The starting design is a 121-residue nanobody set against a MarR family transcriptional regulator from Streptomyces. Every structure and outcome here comes from computation, so even the convincing effects on binding remain predictions.

Target sequence: MLGEMVLNFMAAHPDEAFTATAISRSIERSSGAIANSLVTLAKRGTVRQVTDQPRRYQYVPAQDASSATAGN

Starting nanobody: QVQLVESGGGLVQAGGSLRLSCAASGFTGTAQMAWWYRQAPGKEREWVAAISLRFDMTWYADSVKGRFTISRDNAKNTVYLQMNSLKPEDTAVYYCNVLVRDSSGNRYDYWGQGTQVTVSA

Structure prediction before any mutation:
């Protein structure tokens, strides 16, 4: 629930990296709960941590299914 | 097989409006997100708008806020981009992108082939 909302927000801005606090301002949910969600999402490979101080996470794009057949 | 077909592009004068459509068919999973992107000649592809189909939340690039509206029609399996107050700098090929989650939880992105929008001064 919260994790999917966080993922959807980040997917909407796939070229940006976010702190939990920045996401909290945008979706109006607890930054502590969002930080926990980001750890879980990173373990699943759906986001990745891109900086450490502060921790920033970025959306990992899904597998591109529609253009895979162009393989010359 | 999944197909995304964009339509509604064309030539319009500055200040005019167009409505783009992205009709989706053939998918067996659940569509989670849809986006519109655009790419002008000689420029990198630029994100324009996004909609979460699960949560009915929408987001826009600053350059289009207040002028463009992303929406959906669940009955028609279609996502729209209403473009008002068009400017010459909106000239680009517009692409629809949809994220689908299958029954196993795997995520797949699908892309349409694009529709040309040209805004004359």
């Amino acid at each position: 629930m919260l994790g999917e909302m966080v993922l959807n927000f980040m997917a909407a801005h796939p070229d940006e990296a976010f702190t939990a606090t920045a996401i909290s301002r945008s979706i109006e949910r607890s930054s502590g709960a969002i930080a926990n969600s980001l750890v879980t999402l990173a373990k699943r490979g759906t986001v990745r941590q891109v900086t450490d101080q502060p921790r920033r996470y970025q959306y990992v794009p899904a597998q591109d299914a529609s253009s895979a057949t162009a393989g010359n | 097989q999944v197909q995304l077909v964009e339509s509604g592009g064309g030539l319009v004068q500055a200040g005019g409006s167009l409505r783009l459509s992205c009709a989706a068919s053939g998918f067996t999973g659940t569509a989670q997100m849809a986006w519109w992107y655009r790419q002008a000649p000689g420029k990198e592809r630029e994100w324009v708008a996004a909609i979460s189909l699960r949560f009915d939340m929408t987001w826009y690039a600053d350059s289009v806020k207040g002028r463009f509206t992303i929406s959906r029609d669940n009955a028609k399996n279609t996502v729209y981009l209403q473009m008002n107050s068009l400017k010459p700098e909106d000239t680009a090929v517009y692409y629809c992108n949809v994220l689908v989650r299958d029954s196993s939880g795997n995520r797949y992105d699908y892309w349409g082939q694009g529709t040309q929008v040209t805004v004359s001064a």

Numbering runs sequentially along each chain and follows no antibody scheme. The nanobody meets two regions of the target. CDR1 and CDR2, including Met33, Trp35, Phe55 and Trp59, lie against the target's N-terminal helix, around Glu4 to Ala12. CDR3 runs beside the target's Tyr59 to Ala65. Each design modifies the best one so far, called the parent sequence, and is compared with it.

## Tryptophan at 109

What does D109W do in CDR3? The modelled interaction gets weaker. The binder's Asp109 forms backbone-to-backbone hydrogen bonds with the target's Gln63 and Ala65. Tryptophan has the same backbone groups, but the design yields no reliable pose, perhaps because the large ring is hard to accommodate beside the paired chains.

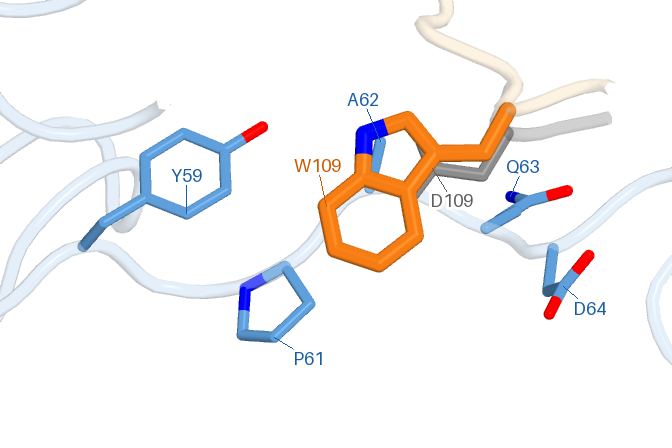
D109W beside the target's Ala62, Gln63 and Asp64, with the old side chain gray, the new one orange and target residues blue. Dashes in these pictures mark polar contacts in a single prediction; some don't hold up in repeat predictions, and the text doesn't count them.

## Proline at 108

How does the neighboring change Y108P fare? The modelled interface deteriorates. The binder's Tyr108 rests against the target's Gln63 and Ala65, whereas the proline design cannot be placed with confidence. Proline removes the aromatic surface and restricts the backbone, and either could disturb this pairing.

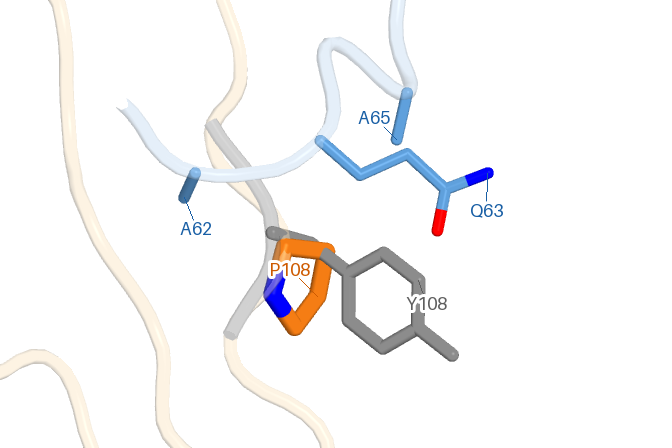
Y108P laid onto the parent's pose, with the target's Ala62, Gln63 and Ala65.

## Glycine at 50

Does one methyl group matter, as in A50G? It does: the modelled interaction weakens. Ala50 in CDR2 touches the target's Ala12, and without its methyl the pose becomes uncertain. That small hydrophobic contact may help seat the helix in this arrangement.

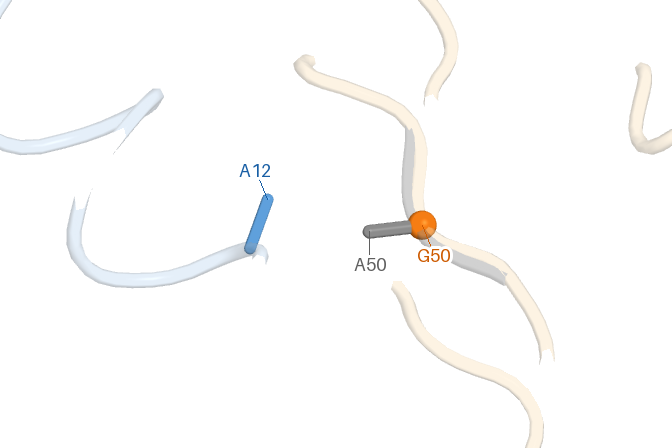
A50G overlaid on the parent's pose, near the target's Ala12.

## Tyrosine at 99

What follows from L99Y in CDR3? The result is a weaker modelled interaction. The binder's Leu99 only grazes the target's Tyr59 and Ala62, and no dependable pose emerges with tyrosine. Such faint contacts explain little, though a light touch need not mean room for a ring.

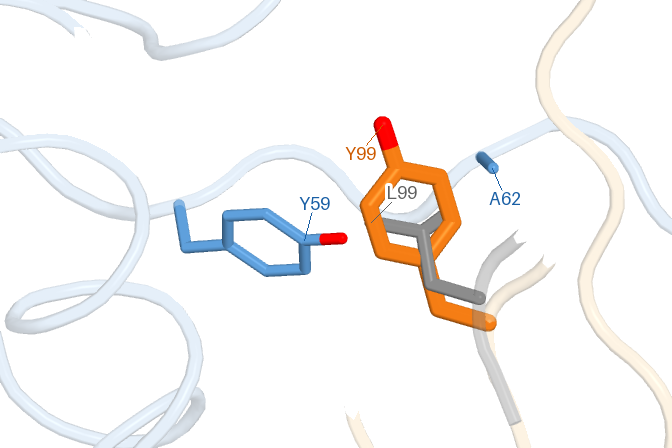
L99Y with the target's Tyr59 and Ala62.

## Serine at 54

What happens when R54S removes a charge from CDR2? The modelled interaction stays about the same. The binder's Arg54 forms a salt bridge with the target's Glu4, and serine offers that carboxylate a hydrogen bond instead. A neutral donor apparently serves about as well, and the parent sequence keeps arginine.

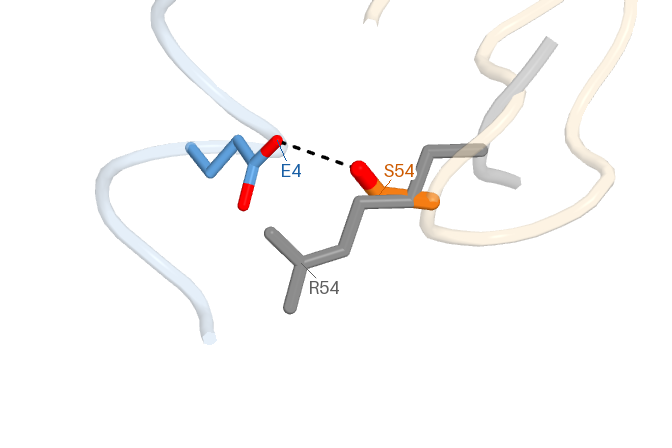
R54S and the target's Glu4.

## Tryptophan at 55

How does a larger ring, F55W, suit CDR2? With it, the modelled interface deteriorates. The binder's Phe55 lies against the target's Glu4, Met5 and Asn8, but the tryptophan design has no trustworthy placement. The wider indole may fit this patch of helix poorly.

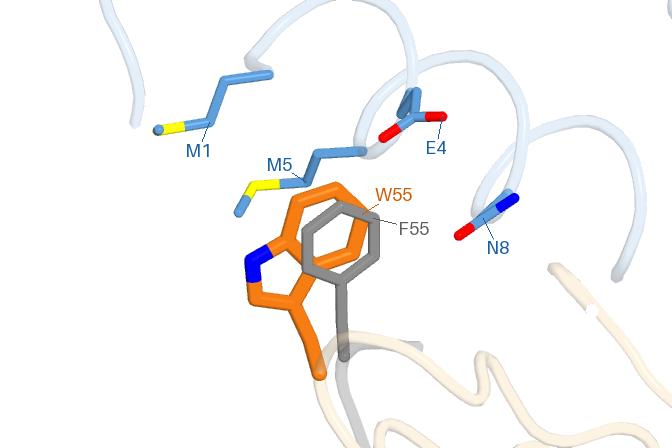
F55W beside the target's Met1, Glu4, Met5 and Asn8.

## Asparagine at 107

Can a shorter polar residue stand in, through R107N? No, the modelled interaction gets weaker. Arg107 in CDR3 hydrogen-bonds to the target's Tyr59 and the backbone of Val60, and leans on Ala62. Asparagine leaves the pose in doubt, probably because it lacks the reach to make those bonds.

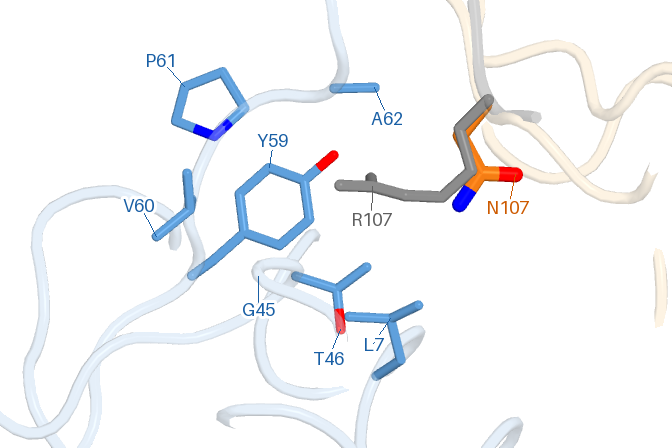
R107N among the target's Tyr59, Val60, Pro61 and Ala62.

## Leucine at 107

And what of the hydrophobic alternative, R107L? The modelled interface deteriorates here too, with no settled pose. Leucine might mimic arginine's contact with the target's Ala62, but its side chain cannot hydrogen-bond to Tyr59 or Val60. Together, the two replacements suggest a need for both length and donors.

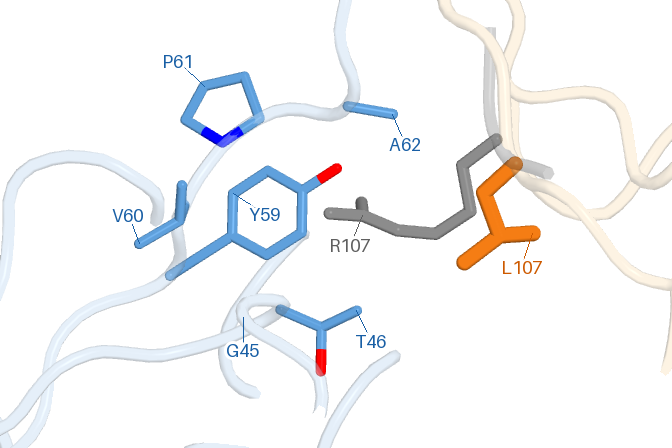
R107L with the target's Thr46, Tyr59, Val60 and Ala62.

## Positions 59, 108 and 109

What comes of making W59L+Y108W+D109T together? The modelled interface improves, and this becomes the parent sequence. In CDR2, Trp59 covers the target's Asn8, Phe9, Ala12 and His13; the smaller Leu59 keeps the first two and trades the others for the hydrophobic Met5 and Ile27. In CDR3, Trp108 retains the packing on the target's Gln63 and Ala65, and Thr109 retains the backbone bonds to them.

Nearby contacts shift as well. The binder's Met33 leaves the target's Ala11 and Ala12 for Leu7. Its Trp35 moves a hydrogen bond from the backbone of Ala11 to that of Asn8, and gains contact with Ala12. The helix seems to sit differently, but no single change can take the credit.

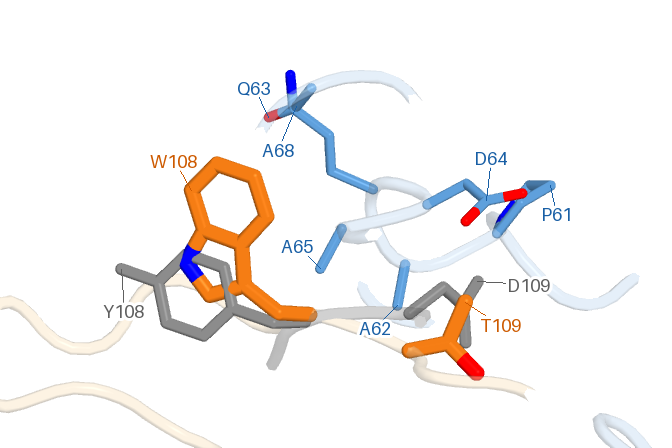
Y108W+D109T alongside the target's Gln63, Asp64 and Ala65.

## Arginine at 52

How does S52R behave in CDR2? The modelled interaction gets much weaker. The binder's Ser52, initially bonded to the target's Asn8, hydrogen-bonds to Glu4 in the current parent sequence. Arginine would complement that charge, yet it gives no credible pose, suggesting that it is too long for the space.

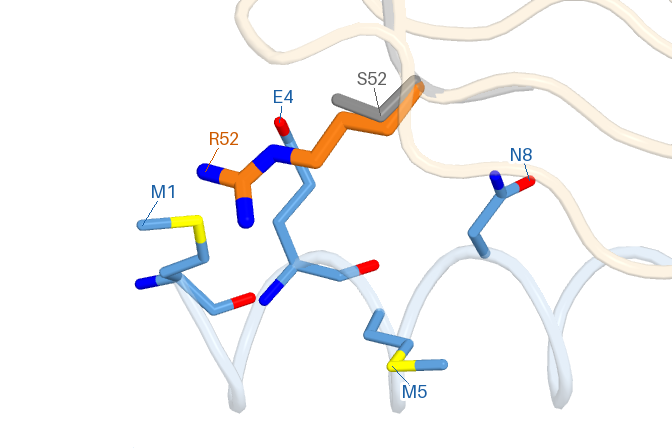
S52R laid onto the parent's pose, with the target's Glu4, Met5 and Asn8.

## Glycine at 50, on the current parent

What does A50G do in these surroundings? The modelled interaction becomes much stronger, and glycine is carried forward. The binder's Ala50 now only brushes the target's Asn8, as does Gly50. The gains appear elsewhere: the binder's Met33 adds packing on the target's Glu4, and Trp35 on Asn8. With the earlier Ala12 contact already gone, removing the methyl may let the helix settle closer. The same change can thus have opposite effects in different parents.

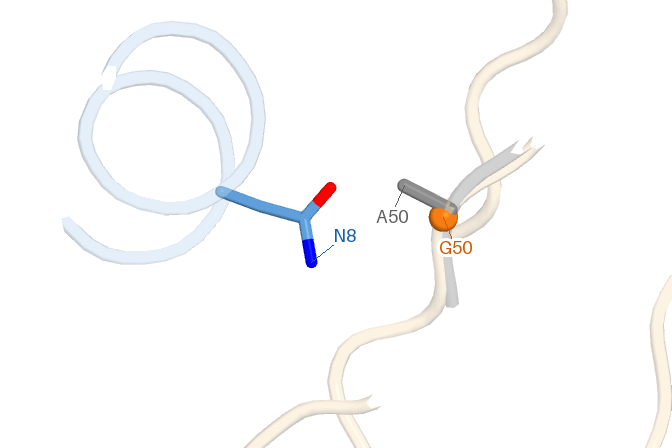
A50G next to the target's Asn8.

## Proline at 107

What is the effect of R107P? The modelled interface deteriorates sharply, and the pose is unresolved. By now the binder's Arg107 supplements its original contacts with packing on the target's Thr46 and a backbone hydrogen bond to Gln63. Proline has neither the long side chain nor a backbone NH, so it probably undermines both kinds of bonding.

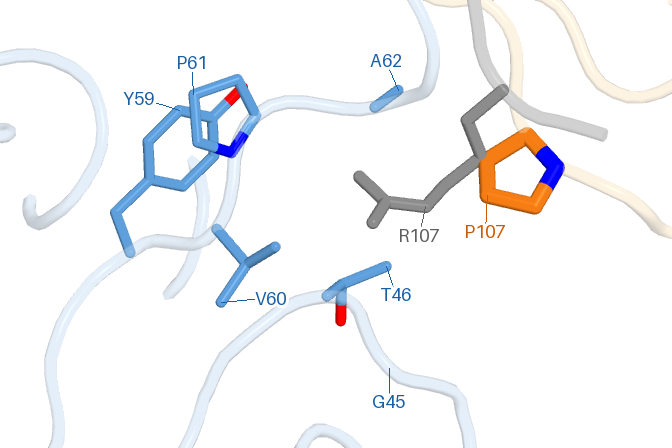
R107P near the target's Thr46, Tyr59, Val60 and Ala62.

## Valine at 50

What if G50V puts a branched side chain at this position? A far weaker modelled interaction results. The binder's Gly50 just skims the target's Asn8, and valine leaves no convincing pose. Since even alanine does worse than glycine in this setting, crowding is a likely cause.

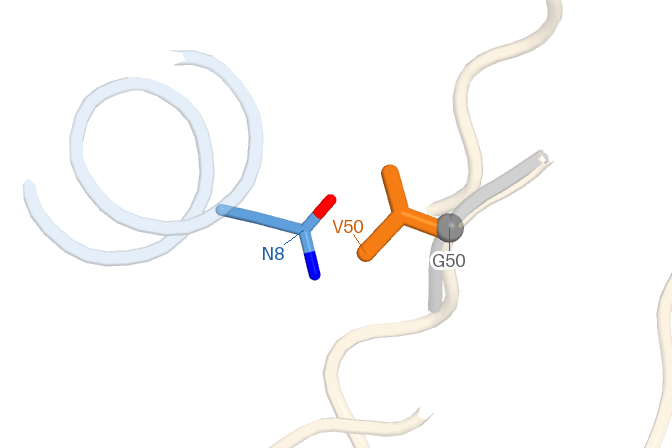
G50V superimposed on the parent's pose, near the target's Asn8.

## Asparagine at 52

How does S52N compare with the parent sequence? The modelled interaction weakens. Like serine, the binder's Asn52 hydrogen-bonds to the target's Glu4, but Met33 loses its packing on that residue. The longer amide may preserve one contact at the expense of a neighbor's.

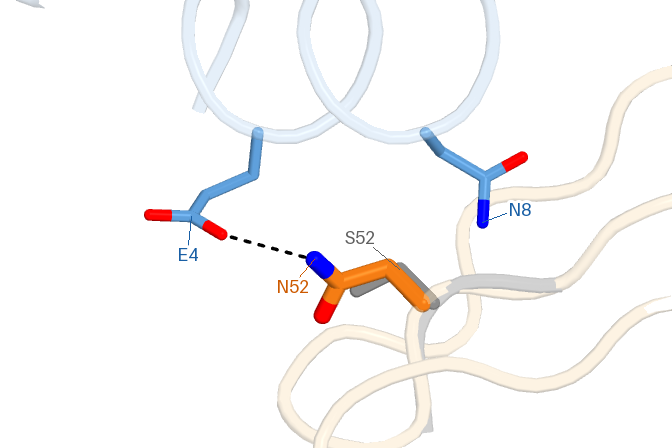
S52N with the target's Glu4 and Asn8.

## Glutamate at 52

Where does an acidic residue, S52E, take the design? The modelled interface deteriorates. The binder's Glu52 touches the target's Glu4 without forming serine's hydrogen bond. Both its length and the meeting of two negative charges plausibly count against it.

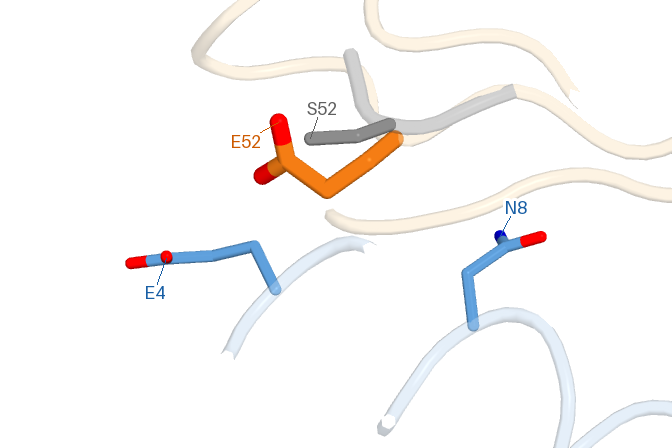
S52E beside the target's Glu4 and Asn8.

## Valine at 52

What happens when S52V replaces the hydroxyl with nonpolar groups? The modelled interaction gets stronger, and valine is kept. The binder's Val52 gives up the hydrogen bond to the target's Glu4 but packs against both Glu4 and Asn8, one helical turn apart. Across the residues tried here, a compact fit seems to matter more than polar bonding.

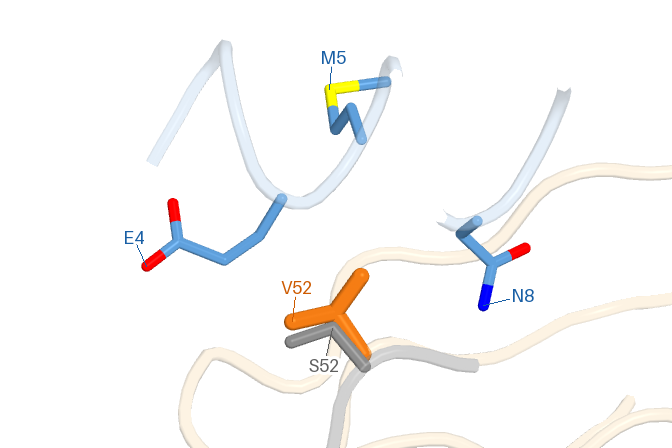
S52V with the target's Glu4, Met5 and Asn8.

## What this target wants

The best design carries A50G+S52V+W59L+Y108W+D109T. Its modelled interaction is much stronger than the starting design's, and its interface is predicted with confidence.

Final nanobody: QVQLVESGGGLVQAGGSLRLSCAASGFTGTAQMAWWYRQAPGKEREWVAGIVLRFDMTLYADSVKGRFTISRDNAKNTVYLQMNSLKPEDTAVYYCNVLVRDSSGNRWTYWGQGTQVTVSA

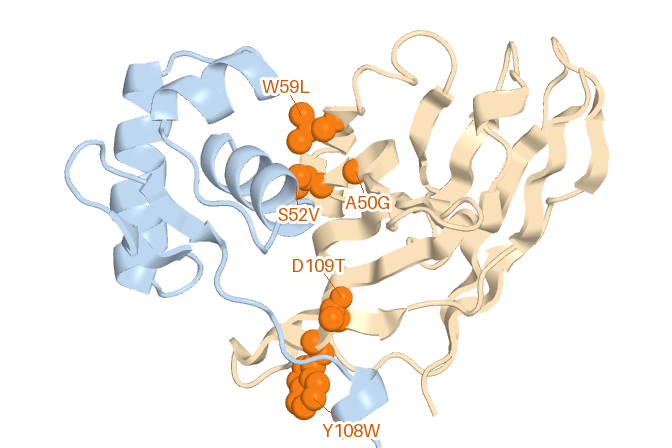
The final complex, with the target pale blue, the binder pale orange and side chains that differ from the start as orange spheres.

Along the target's N-terminal helix, the predictions favor close packing by modest side chains: valine at binder position 52, phenylalanine over tryptophan at 55, and glycine at 50, though only alongside the changes at 59, 108 and 109. The binder's Met33 and Trp35 rest on this helix, while Leu59 reaches the target's Met5, Phe9 and Ile27. At binder position 54, either arginine or serine can partner the target's Glu4.

In CDR3, the predictions favor Arg107 for its reach to the target's Tyr59 and Val60, an aromatic residue at 108, and a small residue at 109 whose backbone pairs with the target's Gln63 and Ala65. Leu59, Trp108 and Thr109 are supported only as a group. The predictions argue against proline at binder positions 107 and 108, shorter replacements for Arg107, tyrosine at 99, tryptophan at 109, valine at 50, and longer polar or charged side chains at 52.